# Mutating an antibody Fv against a cyanobacterial DUF1822 protein

The binder covers two neighbouring strands, the turn joining them, a nearby loop and the C-terminal helix of a DUF1822 domain-containing protein from Cyanophyceae. This surface mixes acidic, aromatic and aliphatic side chains. All structures and outcomes here are computed, not measured, and real binding may differ.

Target sequence: MTVAQSAKPSSSNIAVTLKRLIDLLEEDETDEYGILQPSQSAFKLAMRFVVEAYEAMGDSFPRASASTDEKGGIRLTWSKLEPECEVRLVCPADAEQQAYLYHELGDTYAVEQNVTTSILVQWLEWLNQA

Starting Fv: VH: QVQLVQSGAEVKKPGASVKVSCKASGYTLTDNSTHWVRQAPGQGLEYMGWIKTDSGDTNYAQKFQGRVTMTRDTSISTVYMEVRRLRSDDTAVYYCATNADGSQVWGQGTLVTVSS VL: DIVMTQSPSSLSASVGDRVTITCRASQNIYNFLHWYQHEPGKAPKLLIYAASYLLGGVTSRFSGSGSGTDFTLTISTLQPEDFATYYCLQLFRWPYTFGGGTKVDIK

Here is the predicted structure of the unmutated complex.
Amino acid sequence: MTVAQSAKPSSSNIAVTLKRLIDLLEEDETDEYGILQPSQSAFKLAMRFVVEAYEAMGDSFPRASASTDEKGGIRLTWSKLEPECEVRLVCPADAEQQAYLYHELGDTYAVEQNVTTSILVQWLEWLNQA
Amino acid sequence: QVQLVQSGAEVKKPGASVKVSCKASGYTLTDNSTHWVRQAPGQGLEYMGWIKTDSGDTNYAQKFQGRVTMTRDTSISTVYMEVRRLRSDDTAVYYCATNADGSQVWGQGTLVTVSS
Amino acid sequence: DIVMTQSPSSLSASVGDRVTITCRASQNIYNFLHWYQHEPGKAPKLLIYAASYLLGGVTSRFSGSGSGTDFTLTISTLQPEDFATYYCLQLFRWPYTFGGGTKVDIK
């Protein structure tokens, strides 16, 4: 592989996901609409899930979008357009609150309260089938 | 507790229209989709379509295109489903449903009877 | 539209029986299928999400299996509250479509 081609090499899904998470730390702390920068506990929790899921999935790990919610929690989102399905990991801003996972299929979704890495991986493998 | 309460039963003549309401309590509809399913007497369930309560975006099954309109009023946590140009085969129990806190919540059903 | 064919259309069973209901899709829908229970006079109830995921609050007597075109709902030990009509719903391609239903009656 040669970087000298000036072709933009594909970044790995893990590298893209990690960069998106780290980029949240470089926002201003707030704007007129709320909190932009995630809490330290949300960031640590999201990083742990991503690293552990990548360790389990390797190259099958899909890239996530990342955002901070109004309270400083982190949302990591994986989606497909056809079929309409989504997996969303929510890492709350409050260190005493547990992460949870949405998985949506068409007309409904379900929530895994107290999500583990193995549950996240299960649903990312499901999403990969779509 | 999350509940969906639908408007009461209706009797209509062919060619009329009906508008069924679906009011949420104990939860805000703005982040959810509301889905509509019906069941004609002696028949199975039939999926009609959905409305996203935050945007008002809708999607209707082809069978209902042009006759069904779904709307919402977020200020009162209510979704509406209207069927126009009613036919006798539109006689059914109509259900609304949404997702709240990882659970699927259904209205109690609204019987619409279309007869001459 | 994707056609969902359920069998049997009805069955009679006794409390304690193992009941198996099948659903066949007209094309590959992977595992993008739900199972619903519908008791007369009540709203439908979602039992199984994405072919095999048992929702919280649903008794473990229910299980779902299958992928592709062939799907099975199993009730391991039928109880009095399980007499109802069961429907599959595919969510792979719009419009979403139900199977014709399987009525489970008391023997």

Binder residues are marked HC (heavy chain) or LC (light chain); unmarked residues belong to the target. Numbering is sequential along each chain rather than following an antibody scheme. The starting Fv is the first lead.

## Round 1

Together, HC Gly102Ala, LC Asn31Gly and LC Tyr53Asp leave the predicted hold on the target far looser than the current lead's, with no reliable binding geometry. In the lead, HC Gly102 grazes Tyr109, LC Asn31 hydrogen-bonds to Trp126, and LC Tyr53 lies against His103, Ala110, Glu112 and Trp123, hydrogen-bonding to Glu112. Aspartate may be repelled by that glutamate, but the three effects cannot be separated.

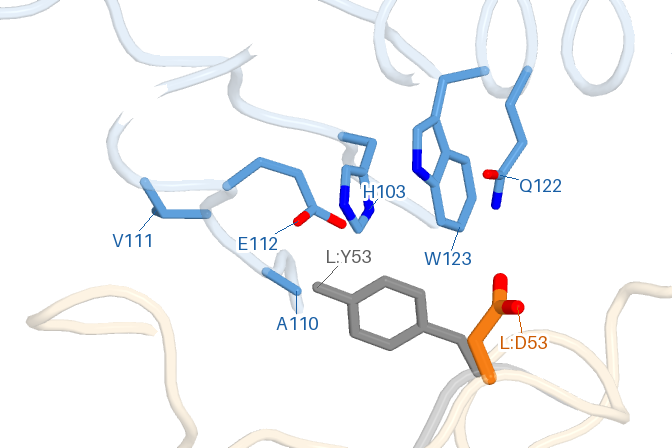
LC Tyr53Asp laid onto the earlier pose near His103, Glu112 and Trp123, with the old side chain gray, the new one orange and target residues blue. Throughout, dashed lines are the polar contacts of just the one model drawn; the text goes by what most predictions agree on, which may be fewer bonds.

## Round 2

In simulations, the LC His34Tyr variant is predicted to bind about as favorably as the current lead, which stays. Histidine rests against Leu105 and Thr108; tyrosine keeps the Leu105 contact and hydrogen-bonds to its backbone and to Thr108. HC His35 gains a bond to Asp107, but LC Tyr49 loses backbone bonds to Glu104 and Leu105, and HC Asn99 stops packing against Thr108. Gains and losses apparently cancel.

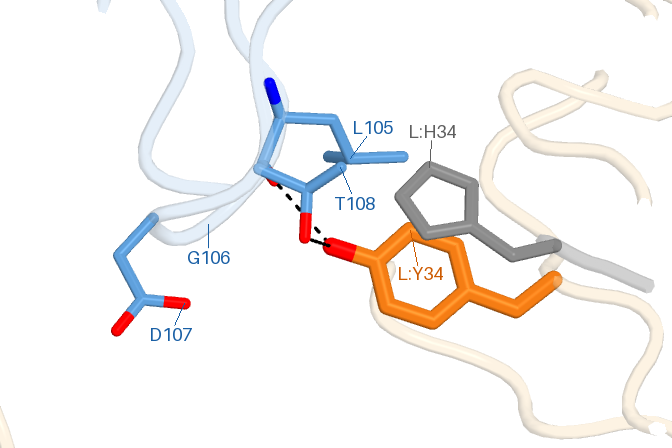
LC His34Tyr beside Leu105, Asp107 and Thr108.

## Round 3

For LC Tyr53Val, the computed binding verdict is unfavorable, and the complex cannot be modelled with confidence. Valine is probably too short to span His103, Ala110 and Trp123, and it has no hydroxyl to offer Glu112.

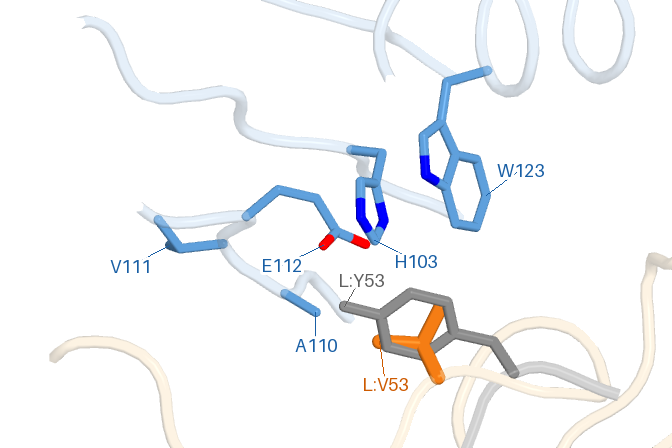
LC Tyr53Val near His103, Ala110, Glu112 and Trp123.

## Round 4

LC Tyr49Ser is predicted to loosen the hold greatly, leaving the placement uncertain. This framework tyrosine hydrogen-bonds to the backbone from His103 to Leu105 and to the His103 side chain, while contacting Leu105, Thr108, Tyr109 and Trp123. Serine retains a hydroxyl but presumably lacks the reach and bulk to replace the ring.

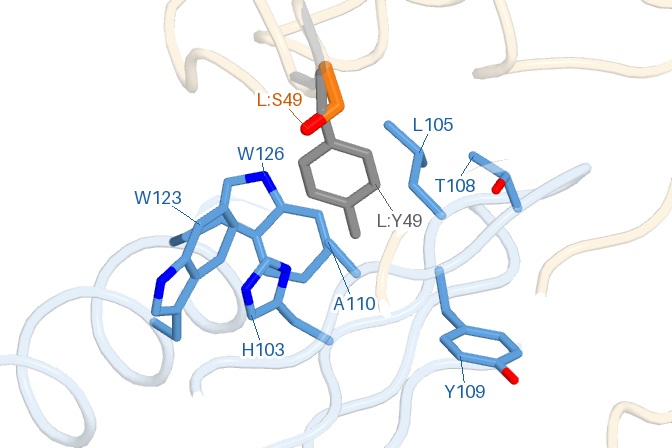
LC Tyr49Ser laid onto the earlier pose near His103, Leu105, Thr108 and Trp123.

## Round 5

The LC Tyr30Gly variant is predicted to bind more favorably and becomes the current lead. Both residues only brush Gln129, so the gain seems indirect. Neighbouring LC Asn31 trades its hydrogen bond to Trp126 for packing and adds a backbone bond to Gln129, while HC Ser33 gains a bond to Asp107. Glycine's flexibility may let CDR-L1 settle against the helix.

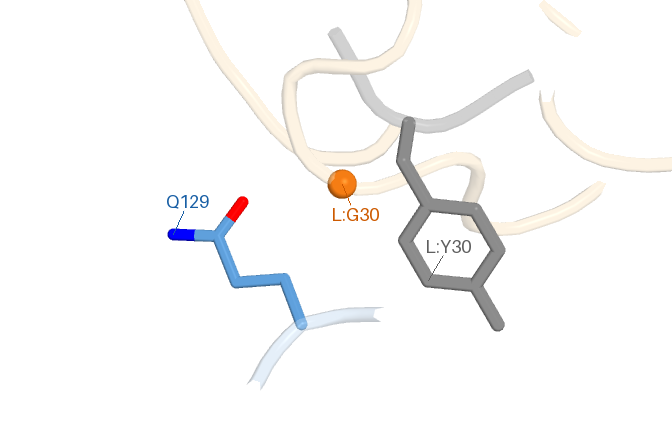
LC Tyr30Gly beside Gln129.

## Round 6

Looking at LC Asn31Thr, the predicted verdict is favorable, and it is carried forward. Asparagine leans on Trp126 and bonds to Gln129 through its backbone. Threonine keeps that backbone bond and adds hydrogen bonds to both residues, suggesting that its short, branched side chain places a hydroxyl well for this helix.

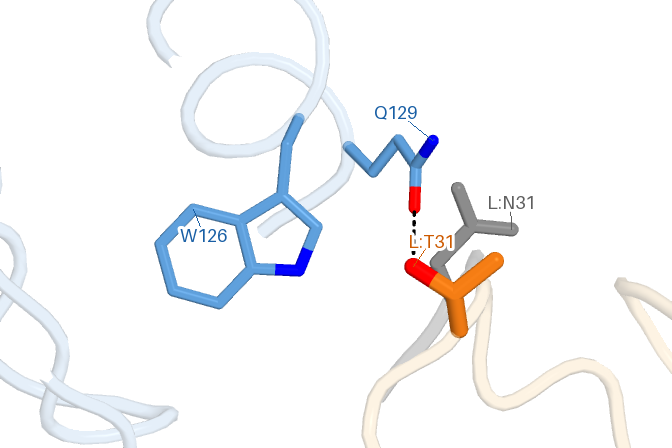
LC Asn31Thr beside Trp126 and Gln129.

## Round 7

LC Leu91Gly leaves the expected hold far looser, with no dependable pose. In the lead, this leucine meets Leu105 in a hydrophobic contact. Removing the side chain probably opens a cavity and may also make CDR-L3 too mobile.

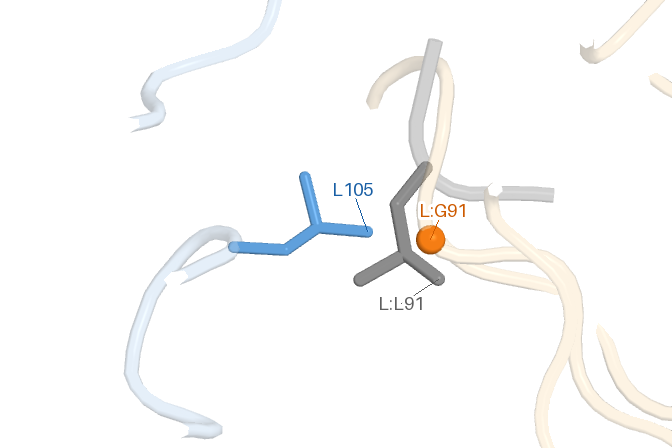
LC Leu91Gly beside Leu105.

## Round 8

In simulations, the LC Leu91Ile variant is predicted to bind less favorably than the current lead. Isoleucine still contacts Leu105, but Thr108 loses its hydrogen bond with HC Gln104 and its packing with LC Leu46, and LC Tyr49 no longer rests on Glu104. Branching nearer the backbone may shift the fit, so hydrophobicity alone seems insufficient.

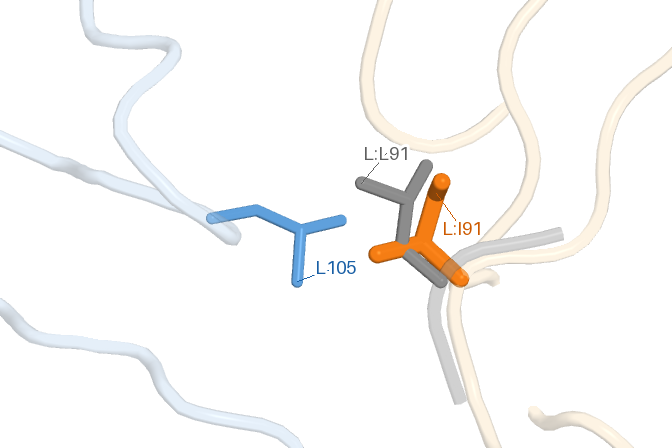
LC Leu91Ile beside Leu105.

## Round 9

The computed verdict on LC Phe92Tyr is neutral, and phenylalanine stays. Either ring sits against Pro83. Tyrosine also reaches Ala130, but forms no hydrogen bond to the target and brings no evident benefit.

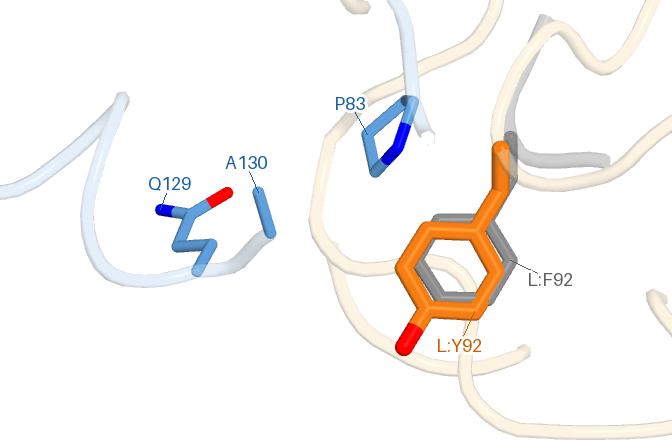
LC Phe92Tyr near Pro83, Gln129 and Ala130.

## Round 10

Combined, HC Ser33Asp, LC Phe32Ile and LC Phe92Leu make the predicted hold far looser and the geometry unreliable. In the lead, the HC Ser33 backbone bonds to Asp107, LC Phe92 covers Pro83, and LC Phe32 nestles among Pro83, Cys85, Leu105, Trp126, Gln129 and Ala130. Losing two rings and placing an acid near Asp107 could each hurt; none is tested alone.

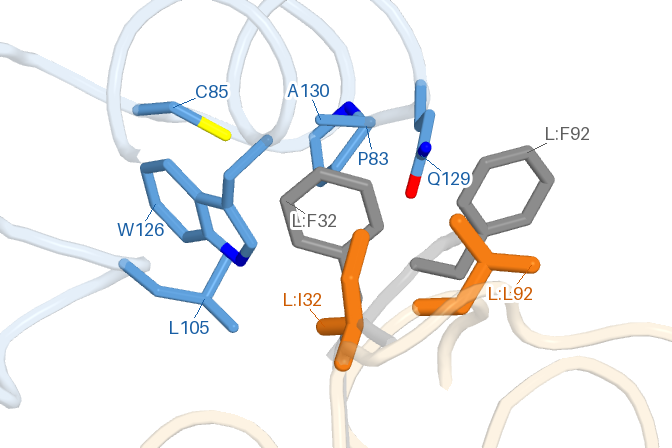
LC Phe32Ile and LC Phe92Leu near Pro83, Leu105, Trp126 and Ala130.

## Round 11

With HC Ser33Arg, HC Asp101Asn and LC Tyr96Trp, the variant is expected to bind more favorably and becomes the current lead. Arginine keeps the backbone bond to Asp107, lies against that residue and forms a salt bridge with Glu84. Tryptophan packs against Gly106, which tyrosine only skims. HC position 101 remains marginal to Tyr109, while HC Asn99 gains a bond to Asp107. Better charge matching and fuller coverage of the turn are plausible causes, but the credit belongs to the set.

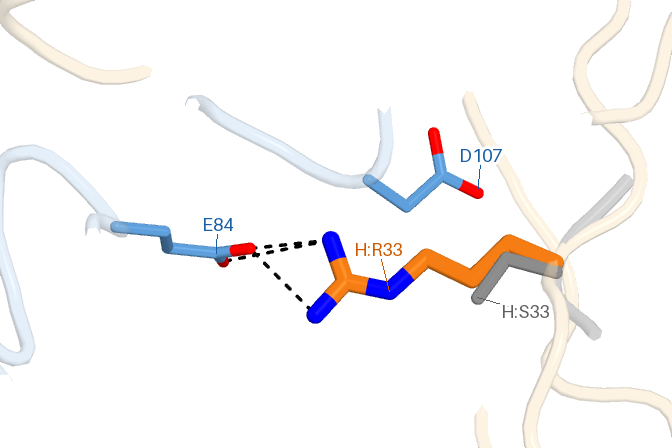
HC Ser33Arg beside Glu84 and Asp107.

## Round 12

For HC Trp50Asn, the predicted verdict is neutral, and the lead is unchanged. Tryptophan scarcely meets Glu84, and asparagine makes no lasting target contact, so this ring appears to contribute little.

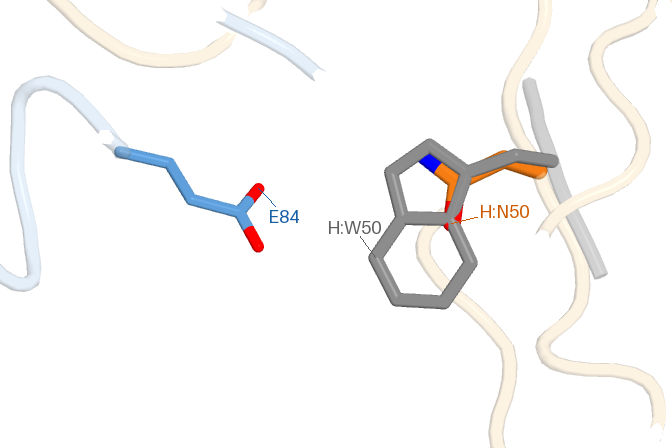
HC Trp50Asn near Glu84.

## Round 13

LC Trp96Ile leaves the computed hold looser than the current lead's. Isoleucine loses the Gly106 contact, and the backbone bond from LC Trp94 to Glu82 also disappears. Glycine exposes the target's main chain, which a broad indole seems to cover better than either isoleucine or the original tyrosine.

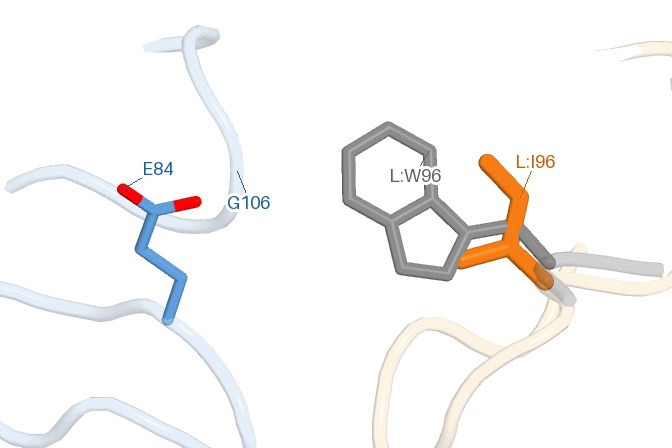
LC Trp96Ile near Glu84 and Gly106.

## Round 14

In simulations, the LC Leu33Val variant is predicted to bind about as favorably as the current lead and is not adopted. Both residues are at the limit of contact with Leu105, so shortening this side chain probably changes little at the interface.

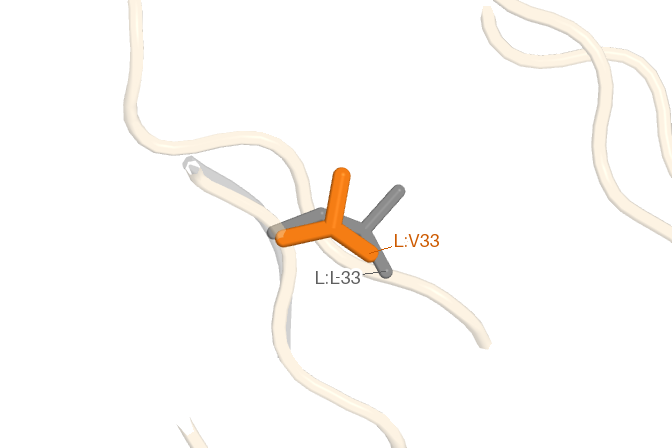
LC Leu33Val, with no target residue close enough to be drawn.

## Round 15

Looking at HC Arg33Asn, LC Tyr49Gln and LC Tyr53Thr together, the predicted verdict is strongly unfavorable, and no trustworthy pose emerges. The set removes the charge that pairs with Glu84 and both rings lying against His103 and Trp123. The loss agrees with the single tyrosine replacements in rounds 3 and 4, though each mutation's share is unknown.

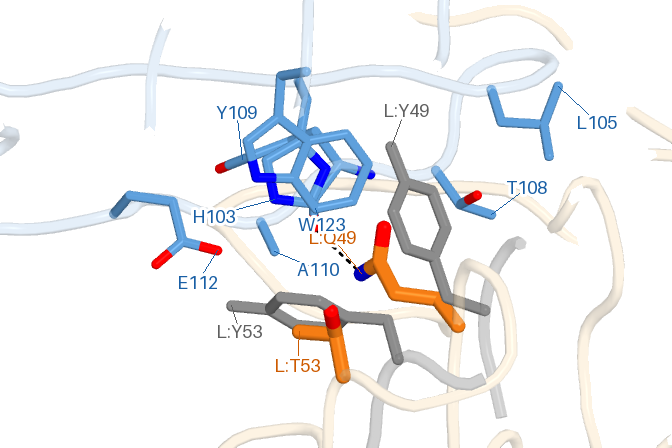
LC Tyr49Gln and LC Tyr53Thr near His103, Leu105, Glu112 and Trp123.

## The resulting design

The best design is the round 11 lead, carrying HC Ser33Arg, HC Asp101Asn, LC Tyr30Gly, LC Asn31Thr and LC Tyr96Trp. It is predicted to bind far better than the starting Fv, with a confidently modelled interface.

Final Fv: VH: QVQLVQSGAEVKKPGASVKVSCKASGYTLTDNRTHWVRQAPGQGLEYMGWIKTDSGDTNYAQKFQGRVTMTRDTSISTVYMEVRRLRSDDTAVYYCATNANGSQVWGQGTLVTVSS VL: DIVMTQSPSSLSASVGDRVTITCRASQNIGTFLHWYQHEPGKAPKLLIYAASYLLGGVTSRFSGSGSGTDFTLTISTLQPEDFATYYCLQLFRWPWTFGGGTKVDIK

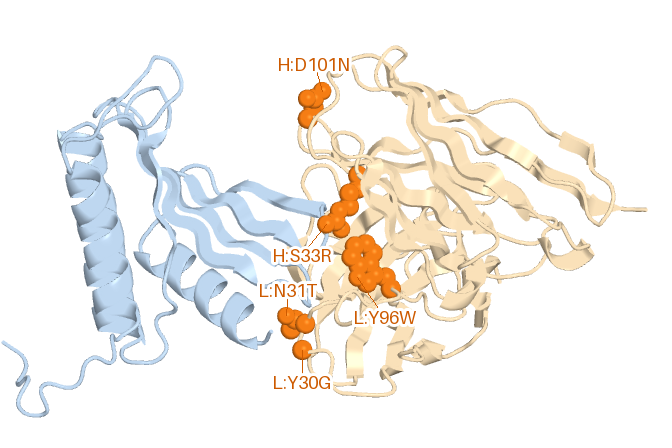
The final complex, with the target pale blue, the binder pale orange and side chains that differ from the start shown as orange spheres.

## What the target wants

The predictions favor tyrosines at LC 49 and 53, combining aromatic packing against His103 and Trp123 with hydrogen bonds to the strand backbone and Glu112. Leu105 is best met by leucine at LC 91, and Gly106 by tryptophan at LC 96. Along the helix, the models prefer glycine at LC 30 and threonine at LC 31, which bonds to Trp126 and Gln129.

Less certainly, since these positions change only in combination, they favor phenylalanine at LC 32 between Pro83 and the helix, and arginine at HC 33 facing Glu84 and Asp107. HC His35 and HC Asn99 supply further hydrogen bonds to Asp107. The substitutions tried at LC 33, 34 and 92 and HC 50 make little predicted difference on their own.

The predictions argue against shrinking the side chains at LC 49, 53, 91 or 96, against β-branching at LC 91 and, tentatively, against placing acids opposite Asp107 or Glu112.